User: How does this 87-residue minibinder sit on its target, a bacterial hemerythrin?

Target: MKTPDPSKPLGYAPMDAVHAEFDTLVAQALACPDDRLHACLARLQEHLLSHFGQEDDWMRQTAFPAGDCHIEEHGKVLASGVQVLDLVAQGNLAIGRDFAAELERWFPGHADYLDSALAAWMCKRQFGGKPVVLHARKAHV

Starting binder: NELSEEEYKDYLKIRKIILKYAKKIKKAKSKKEKEKVVEELHKALKDFKDKELIKKAFRDLSDEKYGSVYIFHLYIMYLVEVRKKSQ

Here is the predicted structure of the unmutated complex.
């Protein structure tokens, strides 16, 4: 119970890889000393830009039916990150820690609800629709 | 549950306020409109002394249901506003 559970594999290897990287970068932003916080958050924001951009590209290129709401979520998280990084650069370190903590809380629900549907869709195109992992973590969404 | 009756009463008021401003932020089209929404939210919440109760309400609403990204986004903007006003 001392560390958060890692992101569950969703069965689409490119997505699972970027989710594992997210876990590492969020943990670093939460744990790093104050003098490294801006750098850790900048790496996290760069990761999110690439991570969400890749998923958005998959959704657009394959005409994923549920893509609009998913892409909108990515956009709002990225916009929050831009604002937070600017404030951390100005010395407001506490907002940087808050952002990392809220990202950590937000991500499992995003993954369980939105990314799982995209992963299944991508697997269907690449692997004949055979998911690798299926977990019912929360009954919400 | 660990909330007293009085805390729970405040918690419910805070939830209503957050939901009201989440709807407003969703409709806001410009940066100025969004800033106005956040300023009003800050004013509406400033008289609640229990900051952990406010945090709990934001987190609970963000964890609930399909609309959670607007609550996440609103919470980050609210925290930004709080820190600006406390300088």
């Amino acid at each position: 119970m001392k560390t958060p559970d890692p992101s569950k594999p969703l069965g689409y290897a490119p997505m699972d890889a970027v989710h594992a990287e997210f876990d590492t970068l969020v943990a670093q932003a939460l744990a790093c000393p104050d003098d490294r916080l801006h750098a850790c958050l900048a790496r996290l924001q760069e990761h999110l830009l690439s991570h969400f951009g890749q998923e958005d590209d998959w959704m657009r290129q394959t005409a994923f039916p549920a893509g609009d709401c998913h892409i909108e979520e990515h956009g709002k998280v990225l916009a929050s990150g831009v604002q937070v990084l600017d404030l951390v650069a100005q010395g407001n370190l506490a907002i940087g820690r808050d952002f990392a903590a809220e990202l950590e809380r937000w991500f499992p629900g995003h993954a369980d609800y939105l990314d799982s549907a995209l992963a299944a869709w991508m697997c269907k195109r690449q692997f004949g629709g055979k998911p690798v992992v299926l977990h019912a973590r929360k009954a919400h969404v | 549950n660990e909330l007293s009756e009085e805390e729970y009463k405040d918690y419910l008021k805070i939830r209503k306020i957050i939901l009201k401003y989440a709807k407003k932020i969703k409709k806001a089209k410009s940066k100025k409109e969004k800033e106005k929404v956040v300023e009003e939210l800050h004013k509406a919440l400033k008289d609640f002394k229990d900051k952990e109760l406010i945090k709990k309400a934001f987190r609970d609403l963000s964890d609930e249901k399909y609309g959670s990204v607007y609550i996440f986004h609103l919470y980050i903007m609210y925290l930004v506003e709080v820190r600006k006003k406390s300088q």

Model: Its fourth helix lies against a helical face of the target. Binder Phe72 nestles among target Val77, Phe99, Glu102, Leu103 and Trp106, flanked by binder Val69 and Ile76. Binder Arg59, Asp63 and Arg83 form salt bridges with target Glu102, Arg105 and Asp98, respectively. All structures and effects here are computed predictions, unconfirmed by experiment. Each variant is compared with the parent, the best binder so far.

User: What does Arg59Tyr + Tyr75Phe do?

Model: Predicted binding is weaker. Binder residue 59 trades its salt bridge with target Glu102 for a hydrogen bond to Asp98, and residue 75 moves from target Glu102 to Ile95. The binder shifts, drawing its Phe72 away from target Val77, Leu103 and Trp106, which may explain the loss.

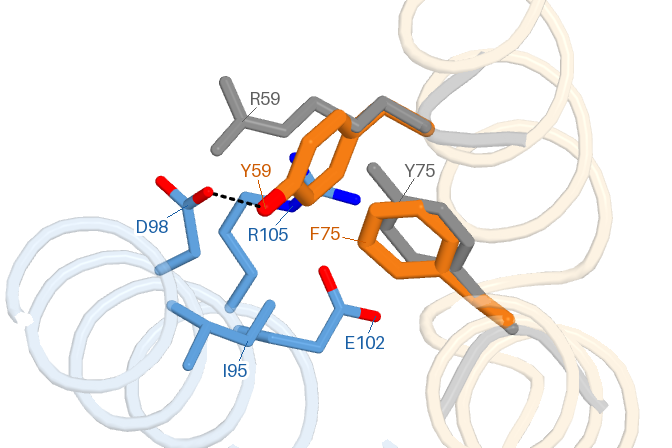
Arg59Tyr + Tyr75Phe near target Ile95, Asp98 and Glu102, with the parent overlaid on the new pose, old side chains gray, new ones orange and target residues blue. The close-ups each come from a single predicted structure, whose polar contacts are dashed; the discussion ignores those that don't recur across predictions.

User: And Phe72Tyr?

Model: It is predicted to bind far more weakly, with no reliable placement on the target. The added hydroxyl probably suits the largely nonpolar pocket around target Phe99 and Leu103 poorly, since burying a polar group without a partner is costly.

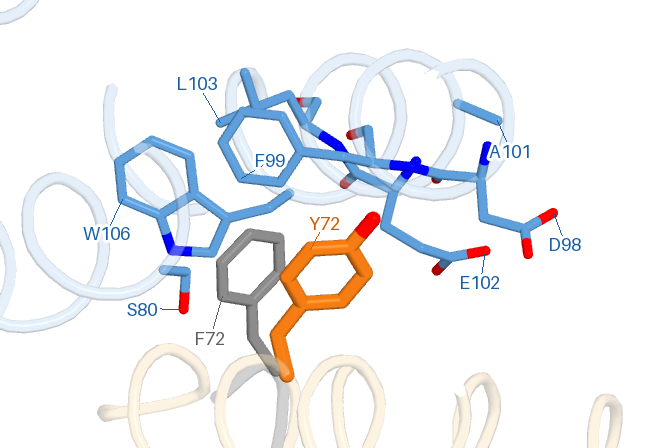
Phe72Tyr overlaid on the parent's pose, near target Phe99, Glu102, Leu103 and Trp106.

User: What about Arg83His?

Model: Predicted binding is much stronger, and this becomes the parent. Arginine touches target Ala94 and Ile95 and pairs with Asp98, whereas the compact histidine rests on target Leu87 and hydrogen bonds to Asn92. Binder Lys55 takes over the salt bridge, and binder Tyr66 gains contacts with target Pro108 and Asp112. These gains apparently outweigh losses at binder Tyr70, Phe72 and His73.

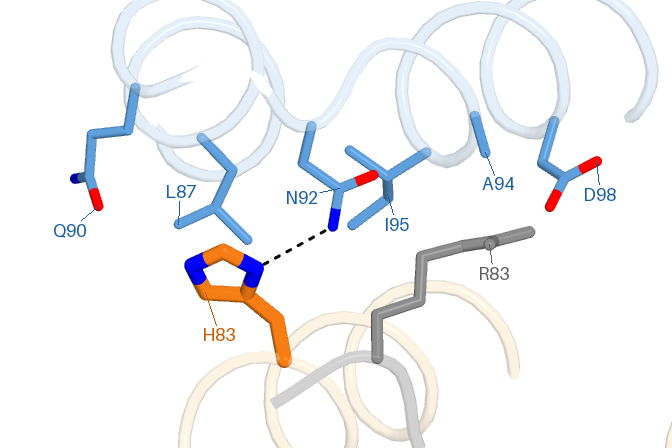
Arg83His beside target Leu87, Asn92, Ile95 and Asp98.

User: How does Val69Ile fare?

Model: It is predicted to be very harmful to this parent. Valine touches target Glu73 and Lys76, while isoleucine keeps only Glu73, and binder Tyr66 loses target Pro108 and Asp112. The contacts leave unclear why one extra carbon costs so much.

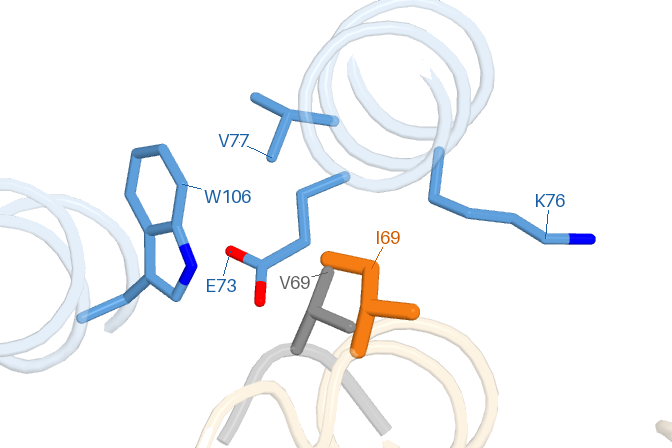
Val69Ile beside target Glu73, Lys76 and Trp106.

User: What happens with Tyr66Arg?

Model: Predicted binding is about the same, so the parent stays. From a binder loop, tyrosine lies against target Pro108, Gly109, Asp112 and Tyr113, hydrogen bonding to Asp112. Arginine only grazes this patch, so the contacts do not explain the tolerance.

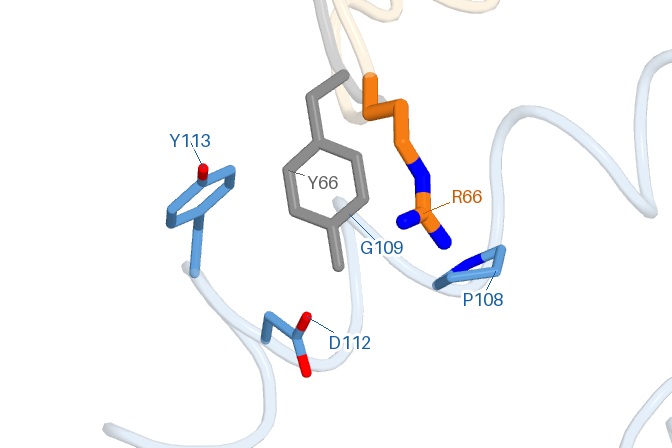
Tyr66Arg near target Pro108, Gly109, Asp112 and Tyr113.

User: And Phe72Ile + His83Arg?

Model: This variant is predicted to bind far more weakly, and no dependable complex emerges. It removes the aromatic ring from the target pocket and the histidine that bonds to target Asn92. Both plausibly contribute, since the second mutation reverses an earlier gain.

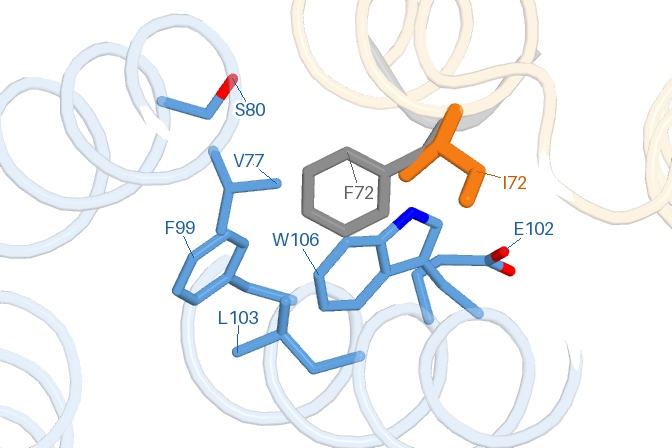
Phe72Ile among target Val77, Phe99, Leu103 and Trp106.

User: What does Phe72Trp + Leu79Tyr do?

Model: Predicted binding is much weaker. Tryptophan still occupies the pocket, gaining target Trp106 but losing Ser80, while binder residue 79 keeps target Ile95 and loses Asp98. Binder Tyr66 also sheds contacts. The larger rings may disturb how the helix sits, though their effects cannot be separated.

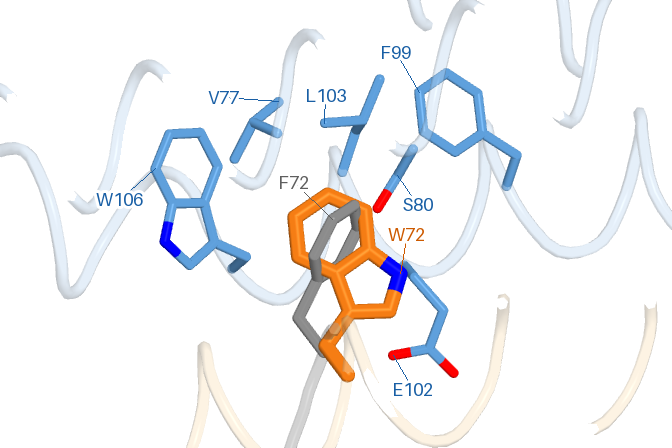
Phe72Trp among target Val77, Ser80, Phe99 and Trp106.

User: And Phe72Leu alone?

Model: It is predicted to be very harmful. Leucine touches target Glu102 and Trp106 but loses Val77, Ser80, Phe99 and Leu103, and new contacts elsewhere fail to compensate. Being hydrophobic seems insufficient without phenylalanine's reach and flat shape.

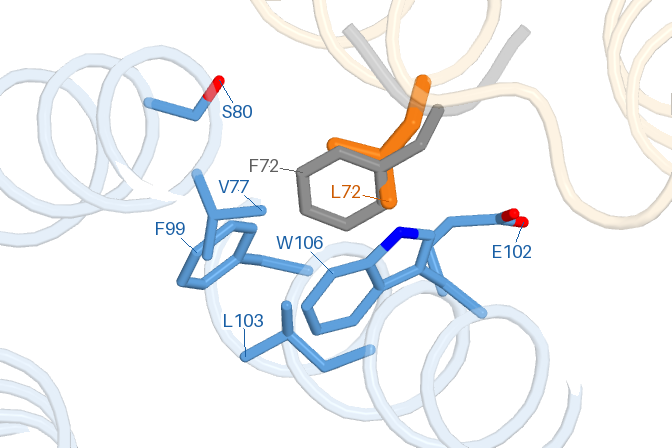
Phe72Leu among target Phe99, Glu102, Leu103 and Trp106.

User: What about Tyr75Phe + Lys84Arg?

Model: The variant is predicted to bind more tightly and becomes the parent. Binder residue 75 still rests on target Glu102 without its hydroxyl, and residue 84 has no lasting target contact in either form. Binder Phe72 regains target Trp106, while binder Arg59 loses its bridge to target Glu102. Better pocket packing may help, but neither mutation can be credited alone.

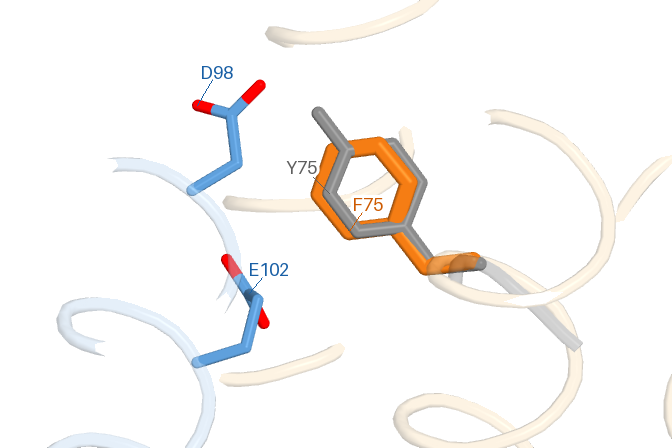
Tyr75Phe beside target Asp98 and Glu102.

User: How does Gly67Gln + His83Ile compare?

Model: Predicted binding is weaker. Binder residue 67 only skims the target either way. Isoleucine keeps target Leu87 and Asn92 and adds Ile95, but its side chain cannot hydrogen bond to Asn92. Binder Ser62 also loses its bond to target Glu102. The missing bonds or the loss of a flexible loop glycine could be responsible.

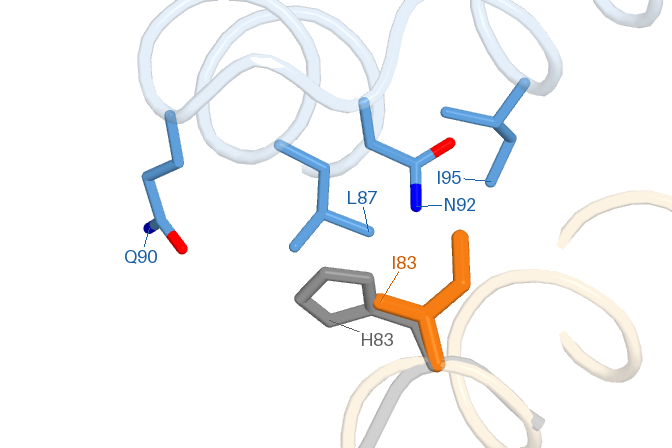
His83Ile beside target Leu87, Asn92 and Ile95.

User: And Arg59Trp + Val80Ser?

Model: The pair is predicted to be very harmful, leaving the binder's position uncertain. In the parent, Arg59 now pairs with target Asp98, and Val80 touches target Gln83 and Leu87. Tryptophan cannot form that salt bridge and serine offers less nonpolar surface, so either could matter.

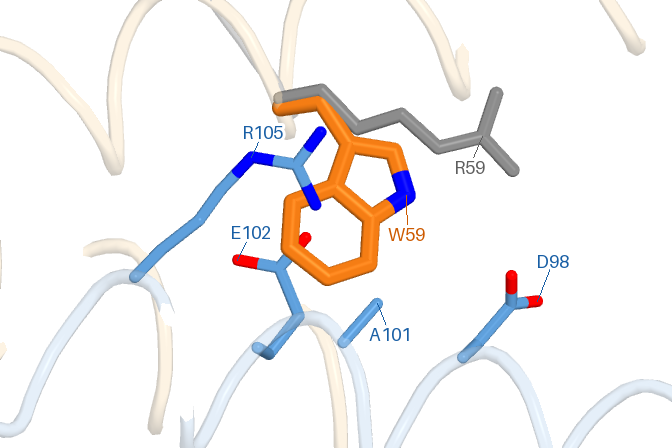
Arg59Trp overlaid on the parent's pose, near target Asp98, Glu102 and Arg105.

User: What does Lys34Glu + Val69Ile do?

Model: Predicted binding is stronger, and both mutations join the parent. Binder Lys34 puts a positive charge near target Lys76, and glutamate turns that into a salt bridge. Binder Ile69 keeps target Glu73 and Lys76 and adds Trp106. The charge reversal is an appealing explanation, given how Val69Ile fares alone, but it is not isolated and the parent also differs.

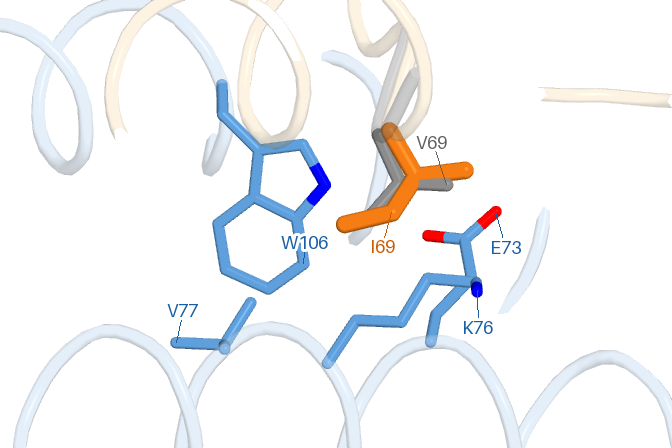
Val69Ile near target Glu73, Lys76, Val77 and Trp106.

User: What about Phe72Arg + Ile76Met?

Model: It is predicted to bind far more weakly. Arginine pairs with target Glu102 but abandons Val77, Phe99 and Leu103. Methionine keeps isoleucine's contacts with target Ser80, Phe99 and Glu102 and adds Asp98. A salt bridge is probably poor compensation for vacating the pocket, though methionine may share the blame.

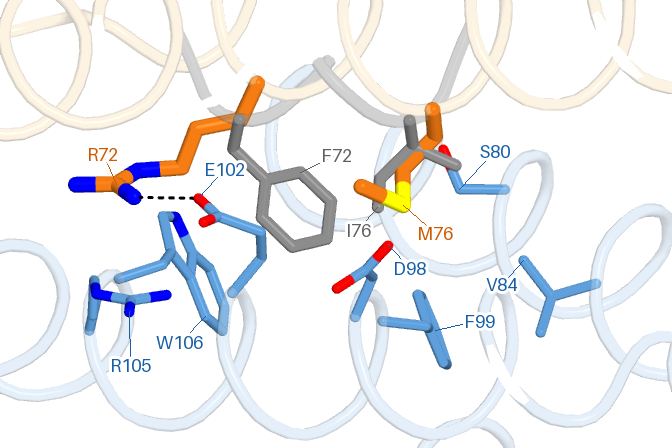
Phe72Arg + Ile76Met near target Ser80, Phe99, Glu102 and Trp106.

User: And Ser62Asp + Tyr66Phe?

Model: These are predicted to be harmful. Serine's hydrogen bond to target Glu102 gives way to two neighboring negative charges. Phenylalanine lacks the hydroxyl that bonds to target Asp112 and merely brushes Gly109. Since Tyr66Arg is tolerated in an earlier parent, repulsion seems the likelier cause, though this is untested.

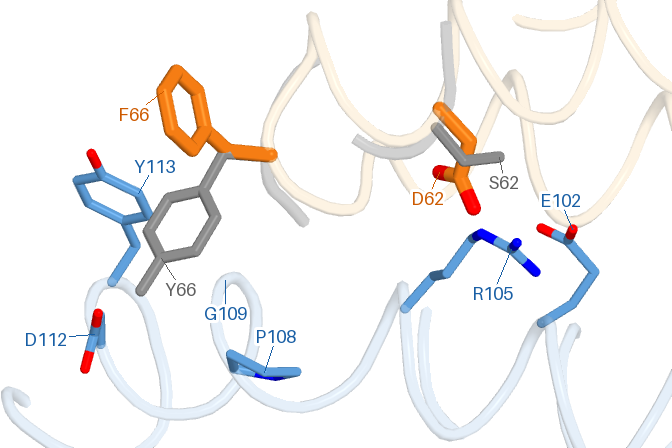
Ser62Asp + Tyr66Phe near target Glu102, Arg105, Gly109 and Asp112.

User: How does Asp63Tyr fare?

Model: It is predicted to be harmless but no better, so the parent stays. The salt bridge with target Arg105 becomes packing against the same residue, and binder Ile69 loses target Trp106. An aromatic ring against arginine may roughly replace the charge pair.

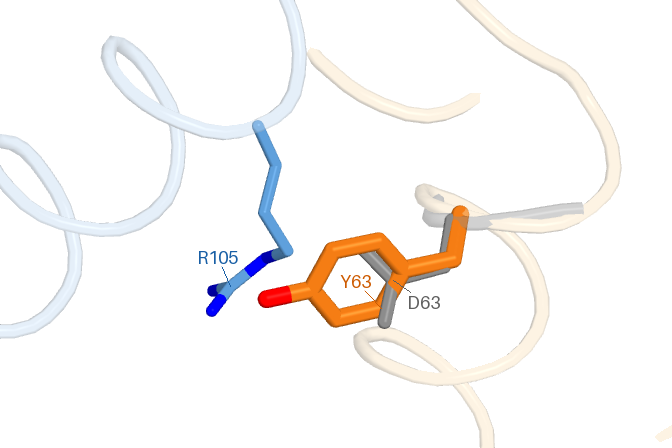
Asp63Tyr beside target Arg105.

User: What happens with Glu34Leu + Ile76His?

Model: Predicted binding is much weaker, with no trustworthy bound arrangement. Leucine cannot keep the salt bridge to target Lys76, and histidine brings a polar ring where isoleucine meets target Ser80, Phe99 and Glu102. Either change might unseat the binder.

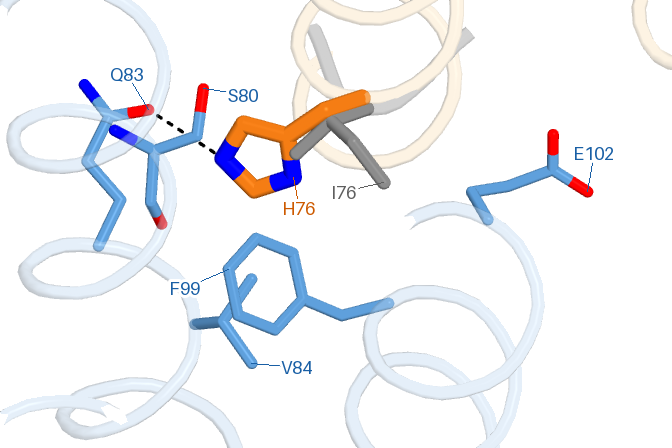
Ile76His near target Ser80, Val84, Phe99 and Glu102.

User: And Glu34Gln + Ile69Leu?

Model: This variant is predicted to bind more weakly. Neutral glutamine loses the bridge to target Lys76, and leucine holds none of isoleucine's contacts with target Glu73, Lys76 and Trp106. The binder repositions, gaining polar contacts through its Arg59, Gly67 and Tyr70 while losing those of Lys55 and Ser62. Both charge and side-chain branching may matter.

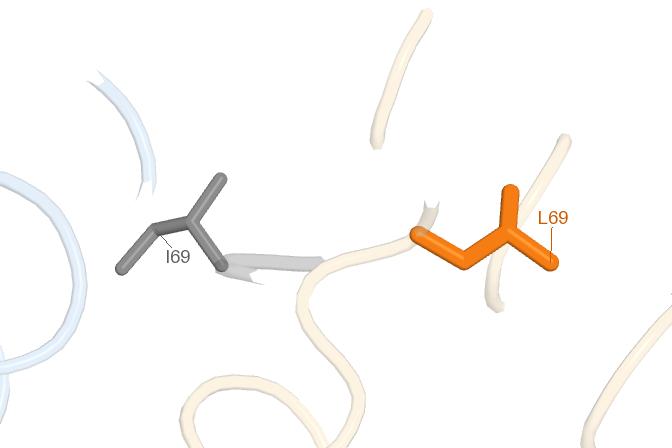
Ile69Leu with the parent overlaid on the new pose and no target residue near enough to show.

User: Which design is best overall?

Model: The one carrying Lys34Glu + Val69Ile + Tyr75Phe + Arg83His + Lys84Arg. It is predicted to bind far more tightly than the start, with a confidently modelled interface.

Final binder: NELSEEEYKDYLKIRKIILKYAKKIKKAKSKKEEEKVVEELHKALKDFKDKELIKKAFRDLSDEKYGSIYIFHLFIMYLVEVHRKSQ

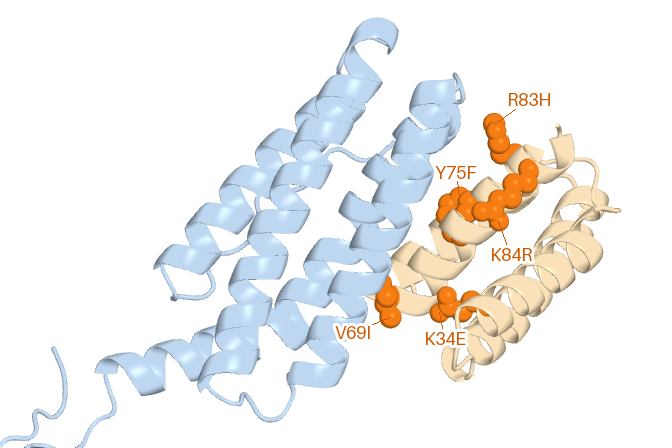
The final complex, with the target pale blue, the binder pale orange and side chains that differ from the start as orange spheres.

User: What does this target want from a binder?

Model: The predictions favor a nonpolar helix face centered on binder Phe72, in the pocket formed by target Val77, Phe99, Leu103 and Trp106. Binder Phe75, Ile76, Leu79 and Val80 extend that face, while the value of Ile69 depends on context. At binder position 83 they favor histidine, which both packs against target Leu87 and hydrogen bonds to Asn92.

Around this core, the best design pairs binder Glu34 with target Lys76, binder Lys55 with target Asp98, and binder Ser62 with target Glu102. Binder positions 63 and 66 tolerate tyrosine and arginine, respectively.

Above all, the predictions argue against replacing Phe72, as every variant that does so fares much worse. Less certainly, because these mutations come in pairs, they disfavor polar residues at binder positions 76 and 80, aromatics at 59, an acid at 62, and losing the negative charge at 34.